Designing a Minibinder for the Repressor KorC

The target is the bacterial transcriptional repressor KorC: MNNVIRTETLRPFSDGWTPPTGEEIKAVLSLVEERSGNKFTGVDASKYIGLPSETGRGKGSRTFRRWCKEGGIPYAAWALLCYKAGFGVIWESDEQRGEN

The starting minibinder is: QELNINERIGIALESGNIEALIELFKEDPQLAYIILQSREDSYEAMEKDGDYDAELKKKHKLFKKRRKEMMKAFAEYLEQQ

Predicted structure:
Amino acid sequence: MNNVIRTETLRPFSDGWTPPTGEEIKAVLSLVEERSGNKFTGVDASKYIGLPSETGRGKGSRTFRRWCKEGGIPYAAWALLCYKAGFGVIWESDEQRGEN
Amino acid sequence: QELNINERIGIALESGNIEALIELFKEDPQLAYIILQSREDSYEAMEKDGDYDAELKKKHKLFKKRRKEMMKAFAEYLEQQ
Repeated sequence: MNNVIRTETLRPFSDGWTPPTGEEIKAVLSLVEERSGNKFTGVDASKYIGLPSETGRGKGSRTFRRWCKEGGIPYAAWALLCYKAGFGVIWESDEQRGEN
Repeated sequence: QELNINERIGIALESGNIEALIELFKEDPQLAYIILQSREDSYEAMEKDGDYDAELKKKHKLFKKRRKEMMKAFAEYLEQQ
């Protein structure tokens, strides 16, 4: 399994953020699974980011599947997945982290 | 220890518990803001995809209303410090 996520996807939106590919979105789900030891499906990811998904393969998961196929995940949703996968808070710059 | 603020925000939004939303916002305002922004962006994405029926429109309007109420209450809290 190839879980390569480019560094340019892991920075603040206004600081040269490059949107992830669909493959990178799928890779971050795999990293969440590795970190937790539990399955983390597209339905689980949808619930976590606040994308309405209905039980029994609801319509909300269709949007997430499209992001995994074509990219286009919104920054805030991506940032939450990165946070859950263990990349930390990508919306904070080094300056906000108090590098004094 | 348990950093599951997303689940707590979801519960508060579904129950309409504005006070709970404010307390969660006080706990980690930047994370709470990102969680709310992710929910709004998700509704907007579903709308653009045509994956957005009348039921979801109602949920989206309710979310916007509760977010607006929470932001107003939080702004008032900050003024009182």

All structures here are computed, and each outcome rests on a prediction of the interface rather than a measured affinity.

The first step applies I11E, Q30E and S42I to the starting design, our initial reference. Predicted affinity declines. In the binder's third helix, Ile42 lies against target Ile49 and Gly50, whereas serine met Leu51. Binder Glu30 brings a negative charge near target Glu92, a plausible source of repulsion. Position 11 makes no lasting contact in either form.

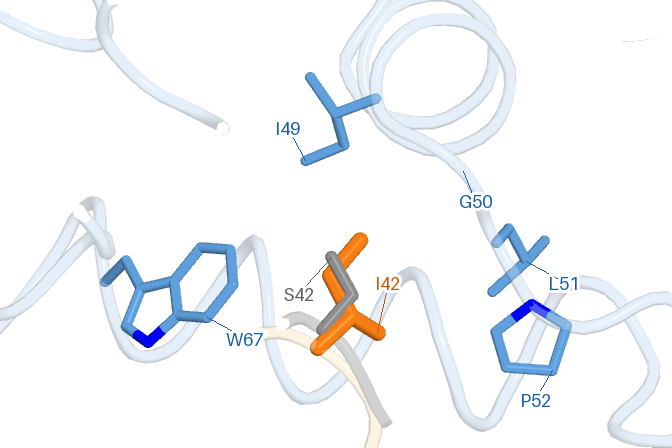
S42I near target Ile49, Gly50 and Leu51, with the old side chain gray, the new one orange and target residues blue. Dashes in these pictures mark polar contacts in a single prediction; a bond that most other predictions lack is treated as absent in the text.

The next pair, L31I and D53E, merits a look because it impairs predicted binding. Binder Ile31, in the third helix, meets target Tyr83 and Trp91 just as leucine did, and loop position 53 stays clear of the target. The contacts offer no explanation, although isoleucine branches closer to the backbone and may fit these aromatic rings less well.

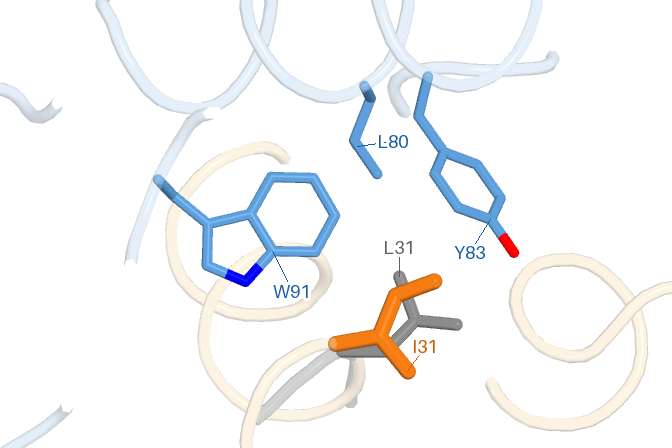
L31I beside target Leu80, Tyr83 and Trp91.

Following A45T and L56F, the complex shows weaker modelled binding. Binder Thr45 keeps alanine's contact with target Trp67 and adds Thr63, while Phe56, in the fourth helix, still rests on target Pro52. No contact is lost, so the added bulk may simply be awkward.

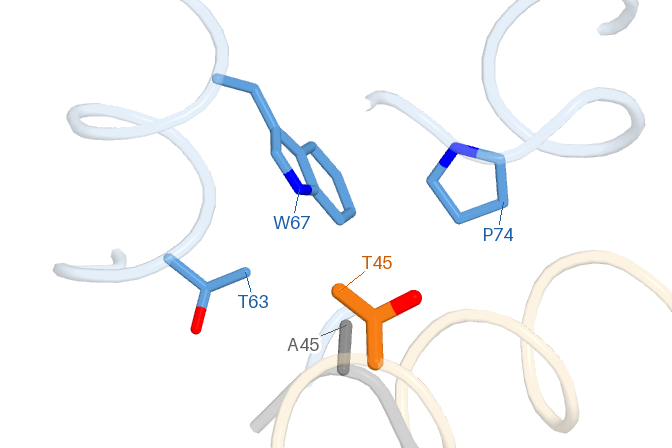
A45T beside target Thr63 and Trp67.

D49S with L56M seems to leave predicted affinity about intact. Binder Asp49 forms a hydrogen bond with target Thr63 and a salt bridge with Arg66, whereas serine only grazes them. Met56 preserves the contact with target Pro52. Either those polar bonds add little overall, or methionine offsets their loss.

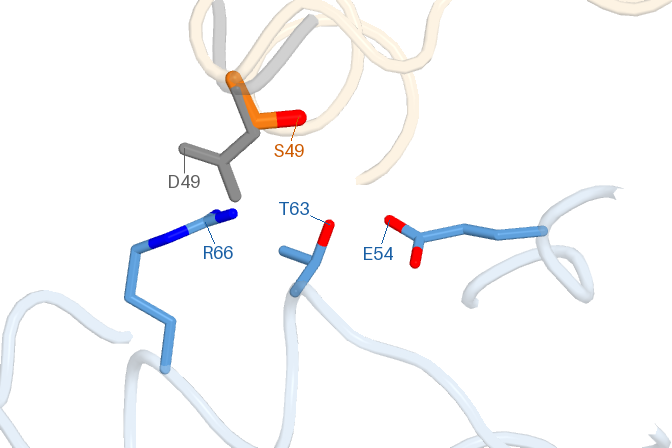
D49S near target Thr63 and Arg66.

For L31V with D51E, the predicted affinity falls below the reference. In a binder loop, Asp51 hardly reaches the target, but the longer glutamate forms hydrogen bonds with Thr55, Ser61, Thr63 and the backbone of Arg62 and Thr63. Binder Val31 still touches target Tyr83 and Trp91, yet its shorter side chain may cost more than the new bonds repay.

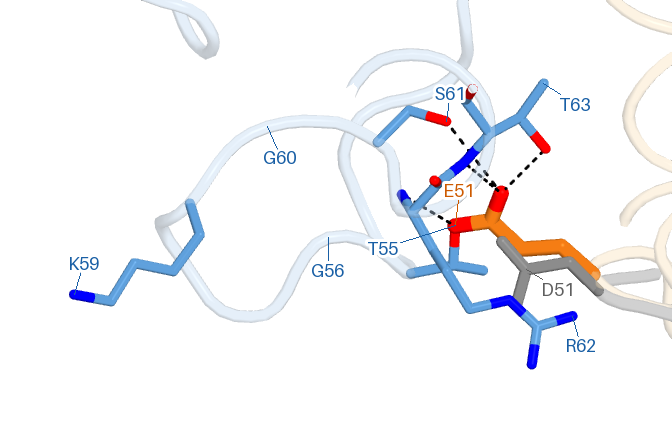
D51E among target Thr55, Ser61, Arg62 and Thr63.

The combination of L31G, R39T and E55H is instructive, as it weakens computed binding. Binder Gly31 loses target Tyr83 and scarcely meets Trp91. Thr39 retains arginine's contact with target Gly50, and His55 only brushes target Glu54. Removing the leucine is the likeliest cause, since glycine offers no hydrophobic side chain and also destabilizes helices.

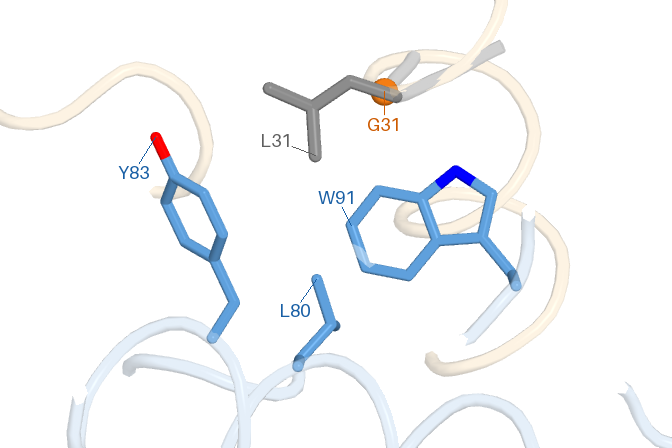
L31G opposite target Tyr83 and Trp91.

After S38D and M46H, predicted binding is far weaker, and no reliable complex emerges. In the reference's third helix, Ser38 bonds to the backbone of target Ile49 and sits against Ala76, while Met46 covers target Leu51 and Pro52. A charge in the former site and a polar ring in the latter could each be disruptive.

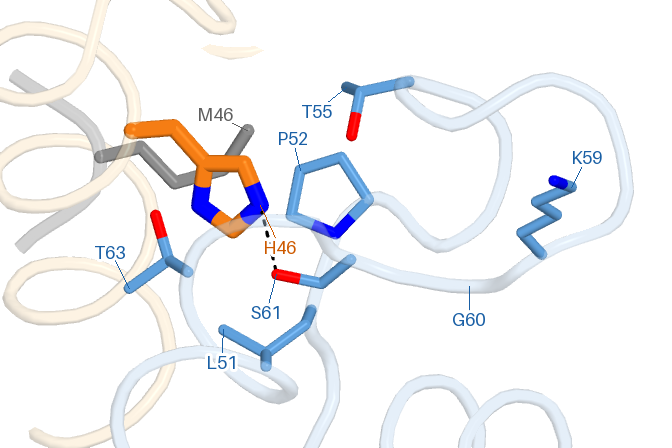
M46H near target Leu51 and Pro52.

N6P with D53P appears to enhance predicted affinity. In the binder's first helix, Pro6 gives up asparagine's hydrogen bond to the backbone of target Tyr48 but still lies against that residue. Pro53 makes no stable target contact. Elsewhere, binder Ser38 gains contact with target Ala77, and Asp49 loses its packing against Arg66. Proline restricts the backbone, so either replacement might help hold a suitable shape. Both enter the reference.

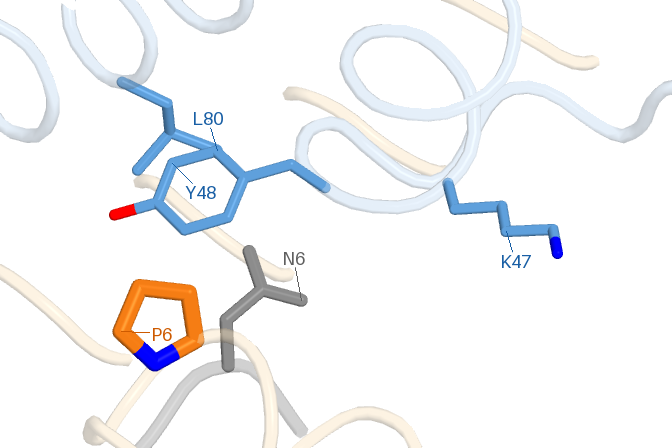
N6P beside target Tyr48.

With I34L, S38F and D41Y, the affinity prediction drops sharply, and the binder's placement becomes uncertain. The original Ile34 meets target Ala76, Leu80 and Trp91, and Asp41 meets Pro74. Phenylalanine probably overfills the space that serine occupies, and its ring cannot supply the hydrogen bond, though the other replacements may contribute.

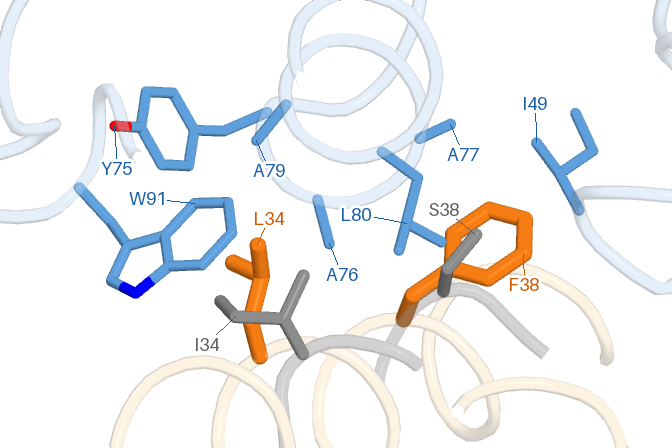
S38F and I34L near target Ile49, Ala76, Leu80 and Trp91.

D51E, now paired with L56I, deserves attention because it improves predicted binding. Binder Glu51 again builds its hydrogen bond network around target Thr55 and Ser61 to Thr63. Ile56 adds target Thr55 to the Pro52 contact, and binder Lys59 gains a salt bridge with target Glu54, although binder Glu55 also approaches that acid. The result suggests that valine was the liability when D51E accompanied L31V. Both replacements are carried forward.

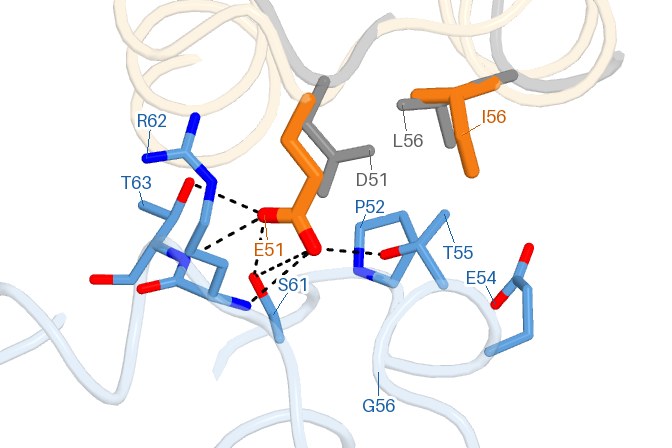
D51E and L56I around target Pro52, Thr55, Ser61, Arg62 and Thr63.

Following I34L and R39Y, modelled binding is essentially unchanged. Binder Leu34 adds target Ala79 to its hydrophobic neighbors, and Tyr39 touches target Ile49 as well as Gly50. However, binder Glu51 loses target Thr55 and nears the like-charged Glu54, while Ser38 loses Ala77. Gains and losses may cancel, and the reference stands.

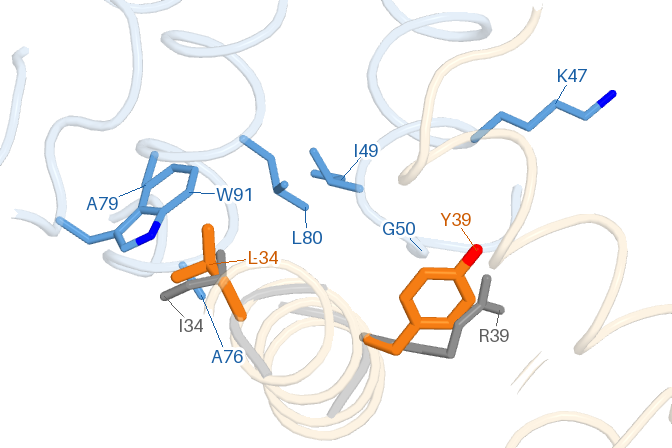
I34L and R39Y near target Ile49, Gly50, Ala79 and Leu80.

I5F, Q30S and I34L together seem to raise predicted affinity. Binder Gln30 only skims target Trp91 and Glu92, whereas serine forms hydrogen bonds with both. Leu34 again reaches target Ala79. Phe5 has no persistent contact, but neighboring Asn4 now meets target Tyr48. Since I34L brought no net gain alongside R39Y, the serine is an attractive explanation, though it is not tested alone. All three join the reference.

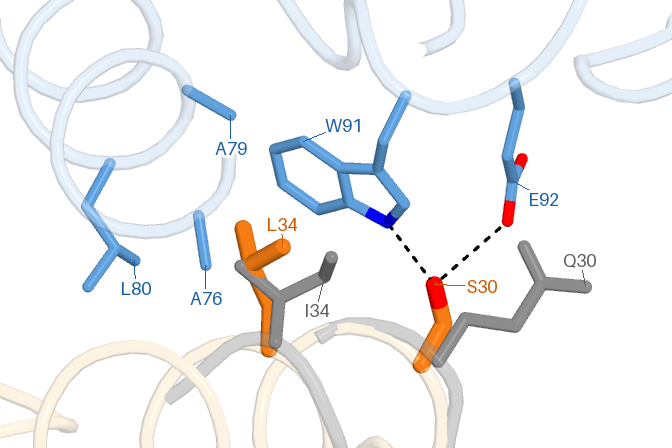
I34L and Q30S near target Ala79, Leu80, Trp91 and Glu92.

For D41P with M46A, the prediction is a decline in affinity. Binder Pro41 still meets target Pro74, but Ala46 keeps only Pro52 and loses Leu51. Binder Ala45 also leaves target Trp67, and the Gly50 and Glu51 loop loses hydrogen bonds to target Arg62 and Thr63. Reduced hydrophobic cover, a proline distorting the third helix, or both could be responsible.

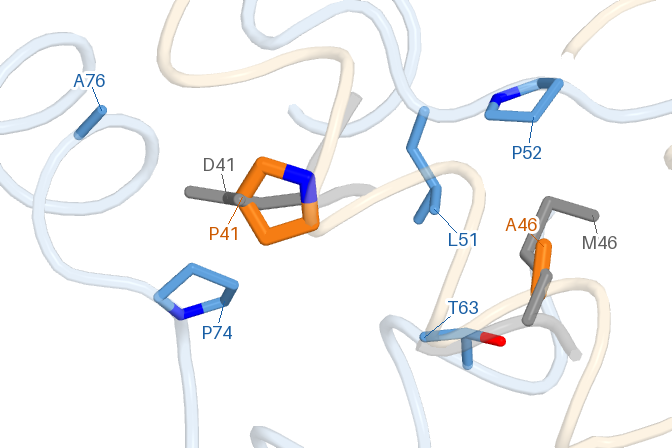
M46A and D41P near target Leu51, Pro52 and Pro74.

The set S38F, M46L and I56L is worth examining, because it severely impairs predicted binding. No dependable arrangement is found, so new contacts cannot be read. The leucines conservatively replace binder residues that rest on target Pro52. Suspicion therefore falls on Phe38, which would again crowd target Ile49 and Ala76.

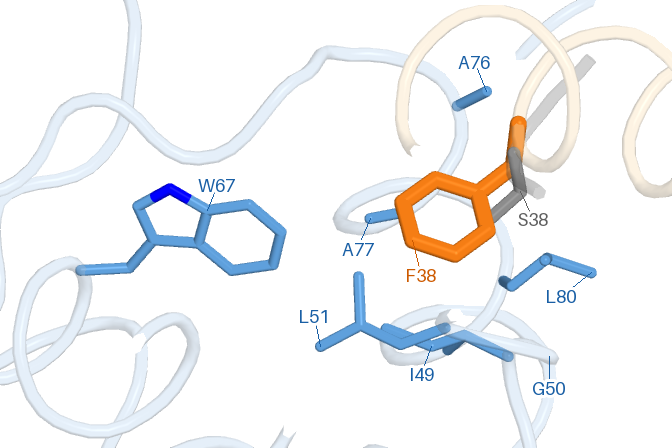
S38F among target Ile49, Ala76, Ala77 and Leu80.

After E40Q and I56F, the complex binds less well in the model. Binder position 40 has no regular target partner either way, and Phe56 touches target Pro52 and Thr55 as isoleucine does. The contacts do not explain the loss, but it echoes the earlier step with Phe56 and suggests that an aliphatic side chain fits better.

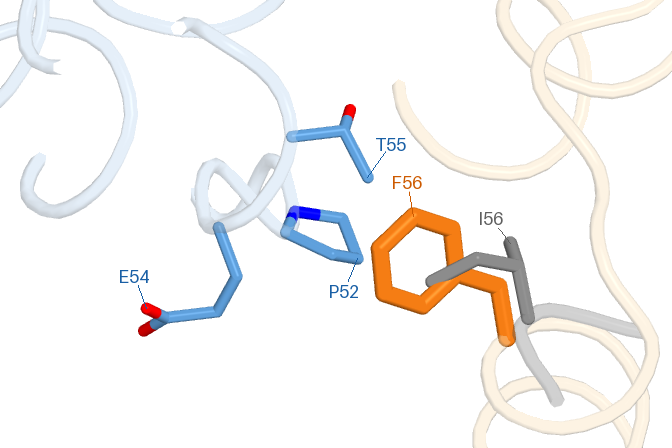
I56F beside target Pro52 and Thr55.

S38N with A45E appears to diminish predicted affinity. Binder Asn38 keeps the bond to the target Ile49 backbone, adds one to Ala77 and reaches Leu80. Glu45 gains a salt bridge with target Arg66 and a hydrogen bond with Trp67. Yet binder Ser42 loses target Leu51, Glu51 packs less against Ser61, and the salt bridge from Lys59 to target Glu54 disappears. The larger side chains may win local contacts by displacing the surrounding interface.

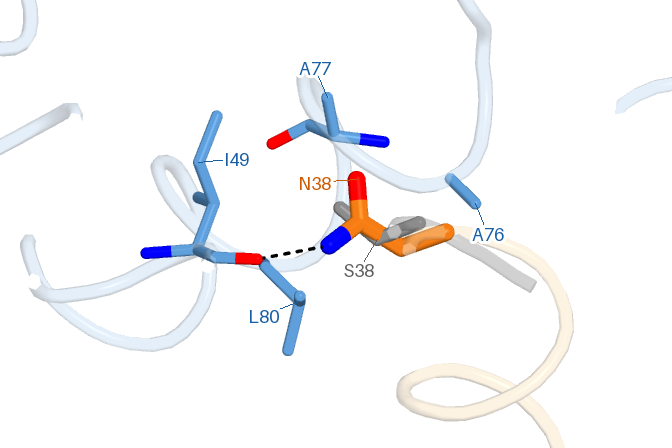
S38N among target Ile49, Ala76, Ala77 and Leu80.

The best design carries I5F, N6P, Q30S, I34L, D51E, D53P and L56I. It has a confidently modelled interface and is predicted to bind far better than the start: QELNFPERIGIALESGNIEALIELFKEDPSLAYLILQSREDSYEAMEKDGEYPAEIKKKHKLFKKRRKEMMKAFAEYLEQQ

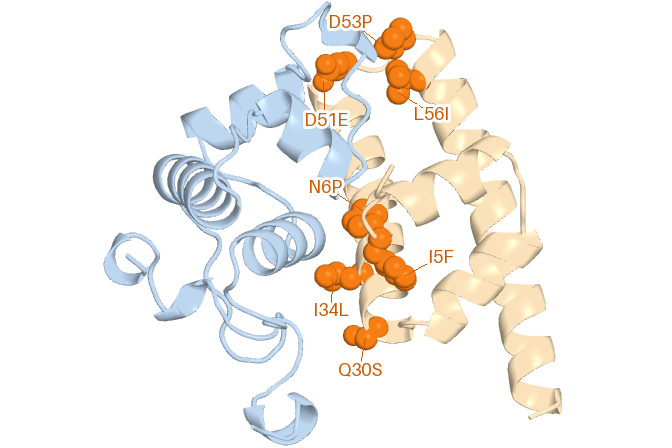
The final complex, with the target pale blue, the binder pale orange and the changed side chains as orange spheres.

Against KorC, the predictions favor an interface built on the binder's third helix. Leu31 and leucine or isoleucine at position 34 cover the hydrophobic patch around target Leu80, Tyr83 and Trp91, while Met46 covers target Leu51 and Pro52. Small residues suit binder positions 38, 42 and 45, especially Ser38 with its bond to the target Ile49 backbone. At the margins, the favored binder residues are Pro6 against target Tyr48, Ser30 beside Trp91 and Glu92, Glu51 reaching Ser61 to Thr63, and Ile56 on Pro52 and Thr55.

The predictions disfavor bulk or charge at binder position 38, isoleucine or smaller residues at 31, phenylalanine at 56, and possibly an acid at 30. Because every step combines replacements, these preferences remain inferences, and extra contacts alone do not ensure better predicted binding.